# Mutating an antibody Fv against a CBS domain-containing protein

The target was a CBS domain-containing protein from Nitrospirota.

Target sequence: MKPHYATVGEIKKTNTLSAREETSAFDIALALLESGFHGMPIVNSKDQVVGKVSEIDLIKALMEGKDLKETTAGKVMKICPVVIDEATPLEEVAHYMMQFHLFRIPVVDEENHLVGTVTRHDVLRGWMGALGLTQEGFWG

Starting Fv, numbered sequentially along each chain: VH: EVQLQQSGGELAKPGASVKMSCKSSGYTSTGRLVHWAKQAAGAGLEWIGYINLDRGTTAYNAAFKGKATLAADKSSSTAYMAAAALTSEDSAVYYCARGDGKRIAYWGQGTTLTVSS VL: DVLMTQAPLTLPVSLGDQASISCRSSQALNQYTEVDYLEWYLQKPGQSPALLIYKASFRASGVPDRFSGSGSGTDFTLKISRVEAEDLGVYYCFQKSLDSGTFGGGTKLEIK

Folding the sequences together gives this model.
């Protein structure tokens, strides 16, 4: 329980997978299948997070008989369970991951622009580094 | 640690204008919004609005649209609030505040504005 | 417009008492997430406000464990498990959305 030395800004990845509200649900499905992630944030034209699309959201659309090429992220998306900012301490991120059963969380600025992502791997790496338990170059 | 230093108290006549400042010292990498609040004597806090020091974008409480104008000088990390057409109802302490991320963690000492007849 | 209503307006206590302050919003605060962006502040006499609680339930750095925040949606509570003299002052809740912010009317915690 010592990750207060590290924050999201120190561990986030800035090259993140996201899609626009007008992106077809088909293209989102392909991106999720290729990435192996279970969902991605949806942004508006100002890169502000407005929702997320998960694999289950797409499966529900298919079960309803929708053509994924004819529907969009905006029509199938749900609210994000949580977003975090660069000042968020890793303990708080861990709390949300446990509370909402999340593998990754979008990182936003004060105006909700998407600026990155944090995964469970990123949190674990940050936590191990804060405890001095990682050896640079040992496995990566 | 971030500290916010606000400009000194102001005396103004009805109908005049005022411009007060809020300068950040110390470093914060994550808080770009400067919020402003009003507190009249014996009253609670009222949110006026914010300005983003980097982008210059603003948001205002509807009650203060047309009364308050927010501006920023990015190079000096200074935010400004101007108010025009002053009345005695504008007499208050005005605070600026700045975030550490989305949480508003740092408050200035306040600027007292007195509008006299 | 989001309205924030605090109760009580004045809360007289003896030192060592438990205190409970409520804050209610006119609409749910969780706009784009399941997280409520609600903050609690203490303004001690003659001082600027100081952050106590953010995101409804997280204590700011240096805030004693006797302060706890709870609630979600429209109803929020700040509790002080054992009031100390340094806790006296006016408590404000504050909601922050993308384009707006609203303070509650304040609750004055004072010695009865």
């Amino acid at each position: 329980m010592k990750p207060h030395y590290a924050t999201v800004g120190e561990i986030k990845k800035t090259n993140t997978l996201s899609a626009r509200e007008e992106t077809s649900a088909f293209d989102i499905a392909l991106a999720l299948l290729e990435s192996g992630f279970h969902g991605m944030p949806i942004v508006n034209s100002k890169d502000q997070v407005v929702g997320k699309v998960s694999e289950i959201d797409l499966i529900k659309a298919l079960m309803e008989g929708k053509d994924l090429k004819e529907t969009t992220a905006g029509k199938v998306m749900k609210i994000c369970p949580v977003v975090i900012d660069e000042a968020t301490p890793l303990e708080e991120v861990a709390h949300y991951m446990m509370q909402f059963h999340l593998f990754r969380i979008p990182v936003v600025d004060e105006e909700n622009h998407l600026v990155g992502t944090v995964t469970r791997h990123d949190v674990l790496r940050g936590w191990m580094g804060a405890l001095g338990l990682t050896q640079e170059g040992f496995w990566g | 640690e971030v500290q916010l230093q606000q400009s000194g108290g102001e005396l103004a006549k009805p109908g005049a204008s005022v411009k007060m400042s809020c300068k950040s010292s110390g470093y914060t990498s994550t808080g770009r919004l400067v919020h402003w609040a009003k507190q009249a004597a014996g009253a609670g806090l009222e949110w006026i609005g914010y300005i983003n020091l980097d982008r210059g974008t603003t948001a205002y409480n509807a009650a203060f649209k047309g009364k308050a104008t927010l501006a920023a000088d990015k190079s000096s990390s200074t935010a400004y609030m101007a108010a025009a057409a002053l009345t005695s109802e504008d007499s208050a302490v005005y605070y600026c505040a700045r975030g550490d991320g989305k949480r508003i963690a740092y408050w200035g000492q306040g600027t007292t504005l007195t509008v006299s007849s | 417009d989001v309205l924030m209503t605090q109760a009580p307006l004045t809360l007289p206590v003896s030192l060592g008492d438990q205190a409970s302050i409520s804050c209610r919003s006119s609409q749910a605060l969780n706009q784009y997430t399941e997280v409520d962006y609600l903050e609690w502040y203490l303004q001690k006499p003659g001082q600027s406000p100081a952050l106590l609680i953010y995101k409804a339930s997280f204590r700011a750095s240096g805030v004693p464990d006797r302060f706890s925040g709870s609630g979600s949606g429209t109803d929020f509570t700040l509790k002080i498990s054992r009031v100390e003299a340094e806790d006296l002052g006016v408590y404000y809740c504050f909601q922050k959305s993308l384009d707006s912010g609203t303070f509650g009317g304040g609750t004055k915690l004072e010695i009865k």

All structures and binding effects here came from computational prediction, not laboratory measurement.

## Trial 1: light F58L/L98R

The binder was modified through light F58L/L98R, and its predicted affinity fell. Light Phe58 had rested against target Glu92 and Tyr96, and light Leu98 against target Asn112. The variant could not be placed reliably, so neither the lost ring nor the added charge could be singled out. The starting design remained the baseline.

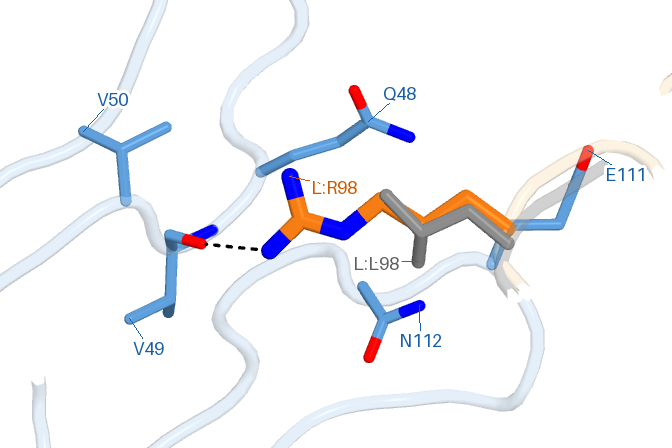
Light L98R near target Gln48, Val49, Val50, Glu111 and Asn112, with the old side chain gray, the new one orange and target residues blue. Dashes in these pictures mark polar contacts in a single prediction; some don't hold up in repeat predictions, and the text doesn't count them.

## Trial 2: heavy G99R, light T33M

With heavy G99R and light T33M, the binder was expected to bind much as before. Heavy Arg99 only grazed target Glu110, as glycine had, and light Met33 covered the same target Cys80, Val82 and Val83 as threonine. Elsewhere, heavy Arg103 reached target Pro89, while heavy Thr30 lost its packing and heavy Lys102 its backbone hydrogen bond. Neither mutation was kept.

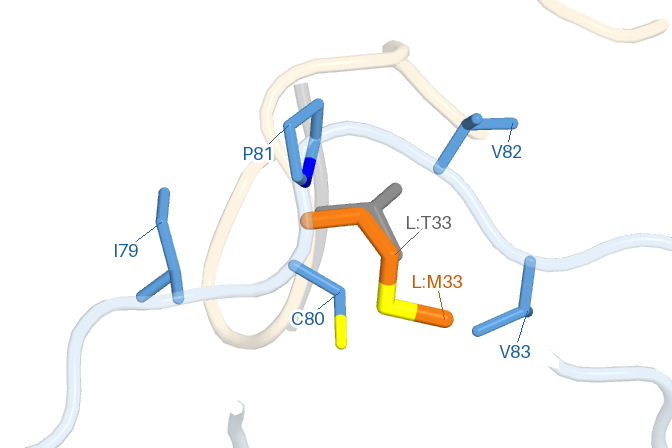
Light T33M beside target Ile79 through Val83.

## Trial 3: heavy L33F

The computed binding verdict on heavy L33F was much worse. Heavy Leu33 had lain against target Glu110 and Glu111, with a backbone hydrogen bond to Glu110. No dependable pose emerged with phenylalanine, possibly because the rigid ring crowded this acidic loop. Leucine stayed.

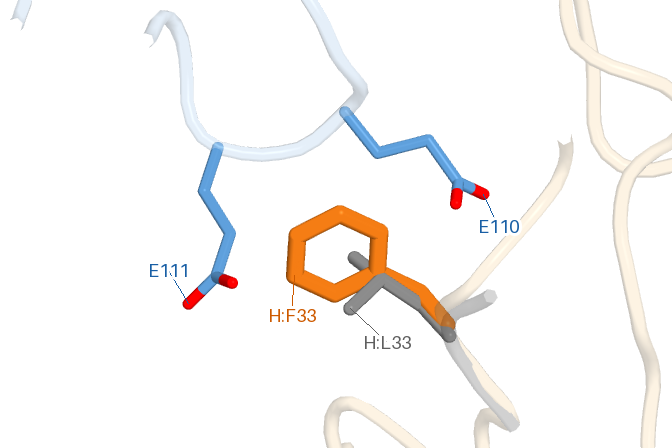
Heavy L33F near target Glu110 and Glu111, with the variant laid onto the earlier design's pose.

## Trial 4: heavy T30S/L33N

Heavy T30S/L33N improved predicted binding and became the baseline. Heavy Ser30 gave up threonine's contacts with target Glu86 and Ala87. Heavy Asn33 kept the backbone hydrogen bond and packing with target Glu110 but let go of Glu111. These losses did not explain the gain. A compact polar amide may have suited the acidic loop better than leucine or phenylalanine, but neither mutation was tested alone.

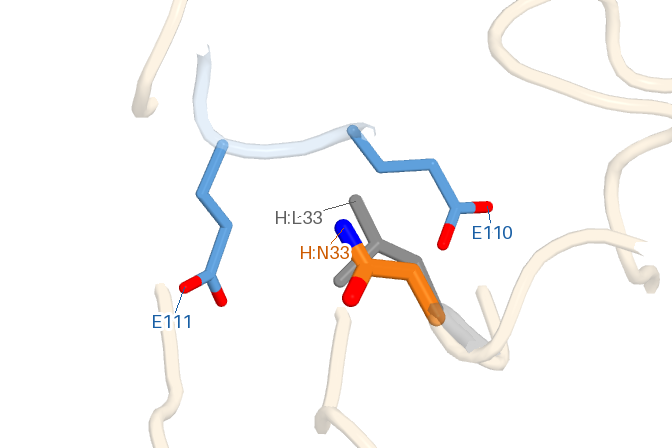
Heavy L33N beside target Glu110 and Glu111.

## Trial 5: heavy R103W, light V35I/F58H

What heavy R103W with light V35I/F58H did to modelled binding was reduce it sharply. In the baseline, heavy Arg103 hydrogen-bonded to the backbone of target Ala87. Light Val35 sat against target Val82, Tyr96 and Phe100, and light Phe58 against target Glu92, His95 and Tyr96. The mutations may have disturbed this fit, but no trustworthy pose showed how. All were dropped.

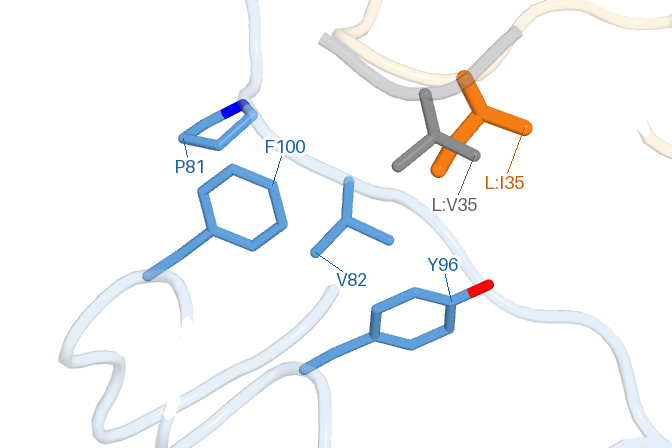
Light V35I near target Pro81, Val82, Tyr96 and Phe100.

## Trial 6: light E34M

The next variant, light E34M, was predicted to stabilize binding. Light Glu34 had touched target Pro81 and Phe100, with a main-chain hydrogen bond to Pro81. Methionine lost that bond and settled against target Val82 and Phe100. Exchanging a carboxylate for a flexible nonpolar side chain probably suited this hydrophobic patch. Heavy Tyr50 also gained a hydrogen bond to target Glu111, while light Val35 lost touch with target Phe100. The mutation joined the baseline.

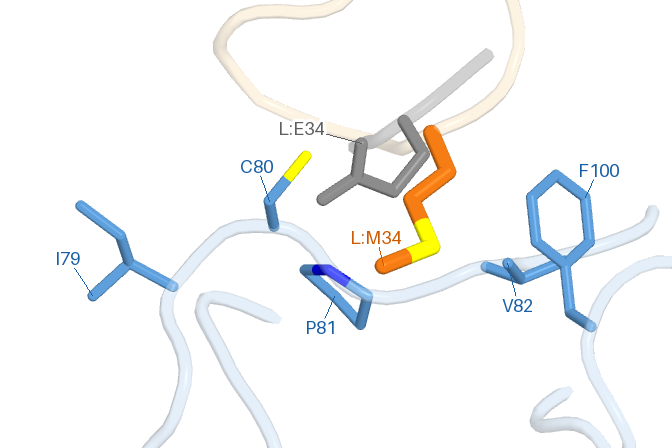
Light E34M beside target Ile79 through Val82 and Phe100.

## Trial 7: heavy G101L, light T33N/Y54L

The binder was altered through heavy G101L and light T33N/Y54L, and its computed affinity dropped. Heavy Leu101 gained packing against target Glu86, and light Asn33 against target Pro81 and Val82. However, light Leu54 lost tyrosine's hydrogen bond and packing with target Glu92, and heavy Lys102 disengaged from target Asp85, Glu110 and Asn112. Those losses may have outweighed the gains, which included hydrogen bonds from light Tyr32 and Met34. The baseline stood.

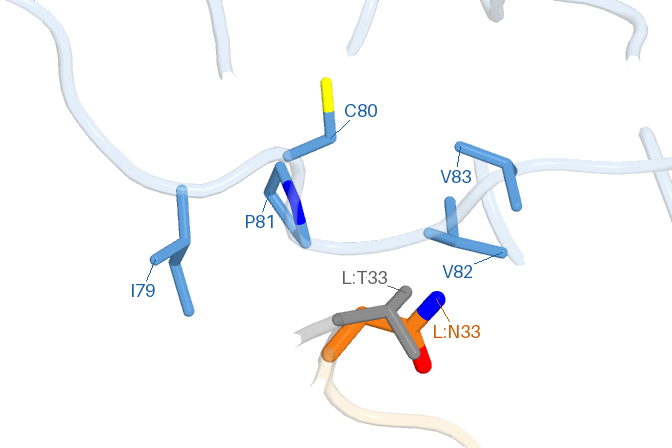
Light T33N alongside target Ile79 through Val83.

## Trial 8: light L98F

With light L98F, the binder was predicted to hold the target less tightly. Leucine and phenylalanine both leaned on target Glu111, so the contacts offered no explanation. The baseline was unchanged.

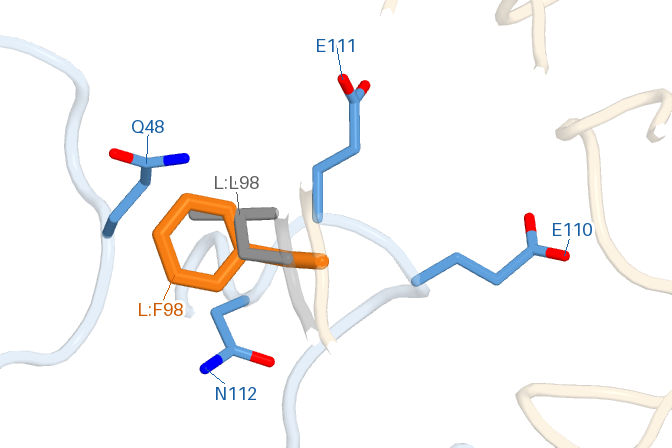
Light L98F near target Gln48, Glu110, Glu111 and Asn112.

## Trial 9: heavy S30R, light Y37N/Y54Q

For heavy S30R with light Y37N/Y54Q, the predicted verdict was far weaker binding. Heavy Ser30 and light Tyr37 had only brushed the target, whereas light Tyr54 had hydrogen-bonded to target Glu92. Removing Tyr54 was a plausible cause, as in trial 7, but the variant had no reliable pose to check. It was discarded.

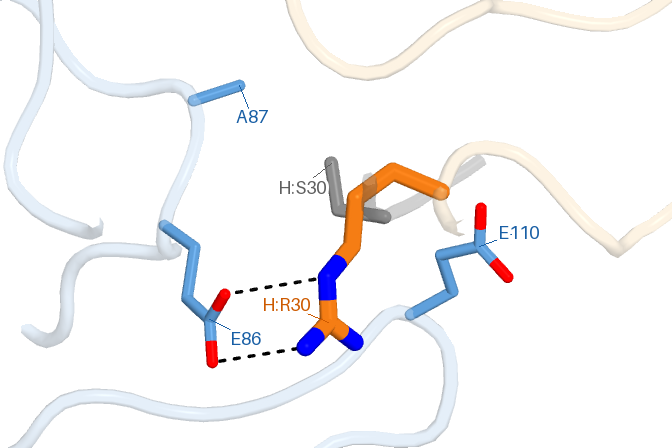
Heavy S30R near target Glu86, Ala87 and Glu110.

## Trial 10: heavy G31D/R32L, light L98Y

Heavy G31D/R32L with light L98Y greatly weakened modelled binding and was not kept. Heavy Gly31 had skimmed target Glu110, heavy Arg32 had made a backbone hydrogen bond to it, and light Leu98 had contacted target Glu111. The new pose was uncertain, though making the binder more negative beside these glutamates could have caused repulsion.

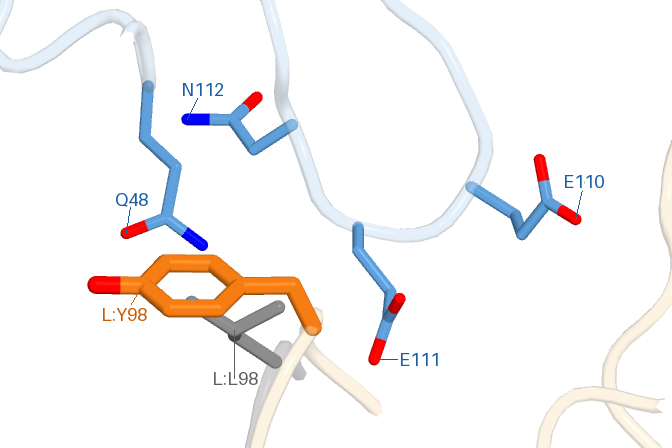
Light L98Y near target Gln48, Glu110, Glu111 and Asn112.

## Trial 11: heavy K102M, light Y32L/L98F

What heavy K102M with light Y32L/L98F did to predicted binding was improve it. Heavy Met102 lost lysine's hydrogen bond to target Asn112, kept the Glu110 contact and backbone bond to Asp85, and added packing against Asp85. Light Leu32 stayed peripheral, like the tyrosine. Light Phe98 now spanned target Glu110, Glu111 and Asn112. Light Thr33 settled onto target Val82 and Val83, and light Met34 traded packing on target Val82 for a main-chain bond to Pro81.

Since light L98F alone had fared worse, the ring's value apparently depended on the accompanying changes. All three mutations entered the baseline.

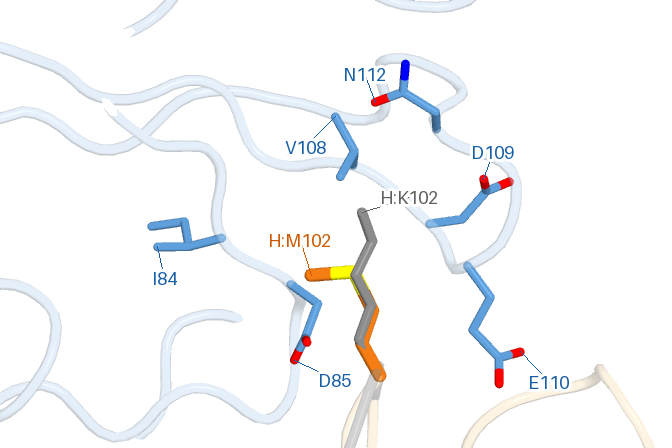
Heavy K102M among target Ile84, Asp85, Val108, Asp109, Glu110 and Asn112.

## Trial 12: heavy G99R, light T33Y/F98N

This variant, heavy G99R with light T33Y/F98N, was computed to be strongly destabilizing for binding. Heavy Arg99 found no lasting partner. Light Tyr33 left target Val82 and Val83, and light Asn98 hydrogen-bonded to target Gln48 instead of covering the acidic loop. Heavy Asn52 and Arg55 also lost hydrogen bonds to target Glu111 and His113, respectively, suggesting a wider shift in the interface. Nothing was carried forward.

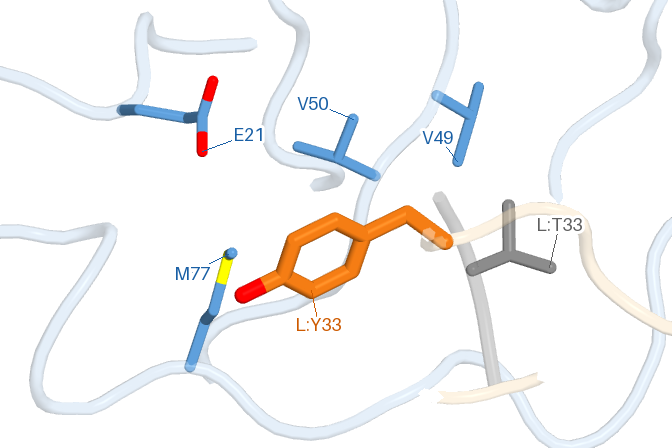
Light T33Y near target Glu21, Val49, Val50 and Met77, with the old binder laid onto the new pose.

## Trial 13: light S97T

The binder was changed through light S97T, and its predicted affinity held about steady. Neither side chain engaged the target consistently, which probably explained the indifference, although light Val35 regained contact with target Tyr96. Serine was retained.

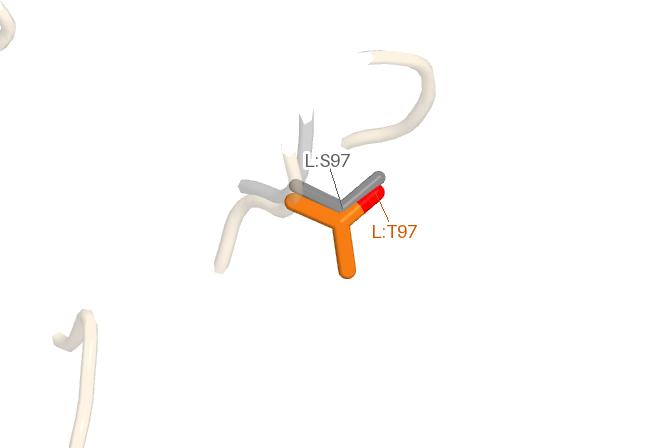
Light S97T, with no target residue close enough to be drawn.

## Trial 14: heavy R55H, light K55N/F98G

With heavy R55H and light K55N/F98G, the binder was expected to bind far less tightly. Heavy Arg55 had formed salt bridges with target Asp109 and Glu111 and a hydrogen bond to His113, whereas histidine scarcely reached Glu111. Light Asn55 replaced lysine's salt bridge to target Glu92 with hydrogen bonds to Glu92 and Tyr96. Light Gly98 lost the ring's packing, and heavy Tyr50 and Asn52 lost their hydrogen bonds to target Glu111. Lost charge pairing and packing may both have contributed. The baseline stayed.

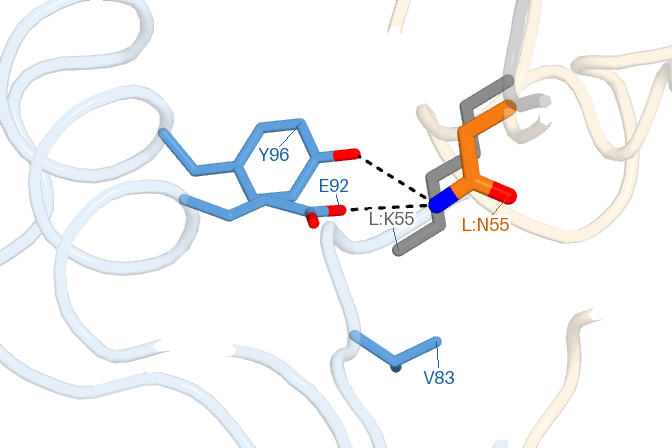
Light K55N near target Val83, Glu92 and Tyr96.

## The final design and what the target wants

The best design came from trial 11 and carried heavy T30S/L33N/K102M and light Y32L/E34M/L98F. It was predicted to bind far better than the start, with moderate confidence in its interface.

Final sequence: VH: EVQLQQSGGELAKPGASVKMSCKSSGYTSSGRNVHWAKQAAGAGLEWIGYINLDRGTTAYNAAFKGKATLAADKSSSTAYMAAAALTSEDSAVYYCARGDGMRIAYWGQGTTLTVSS VL: DVLMTQAPLTLPVSLGDQASISCRSSQALNQLTMVDYLEWYLQKPGQSPALLIYKASFRASGVPDRFSGSGSGTDFTLKISRVEAEDLGVYYCFQKSFDSGTFGGGTKLEIK

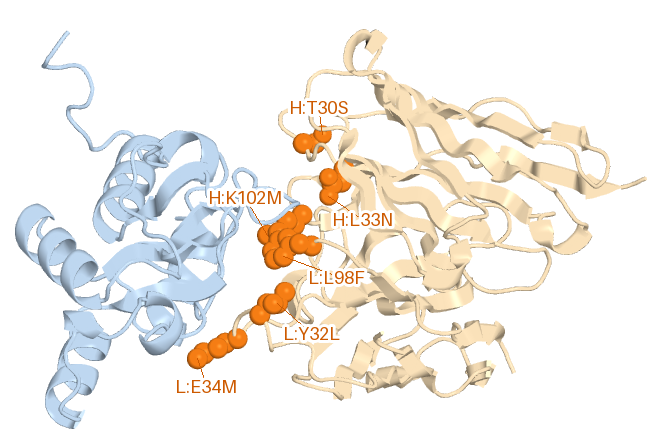
The whole final complex, with the target pale blue, the binder pale orange and side chains that differ from the start as orange spheres.

Around target Asp109 through His113, the predictions favored polar and positive partners: heavy Arg55 for salt bridges, heavy Tyr50, Asn52 and Thr57 for hydrogen bonds to target Glu111, and heavy Arg32 and Asn33 for backbone bonds to target Glu110. Heavy Met102 and light Phe98 supplied nonpolar packing, though their benefit was seen only together with light Leu32.

On target Pro81, Val82, Val83 and Phe100, they favored uncharged packing from light Thr33, Met34 and Val35, with Met34 the only gain isolated by a single mutation. The target helix bearing Glu92 was served by light Lys55's charge, light Tyr54's hydrogen bond and light Phe58's ring.

The predictions disfavored phenylalanine at heavy position 33. Combined mutations also argued, less directly, against adding negative charge near the acidic loop, removing the salt bridges, or replacing light Tyr54 and Phe58.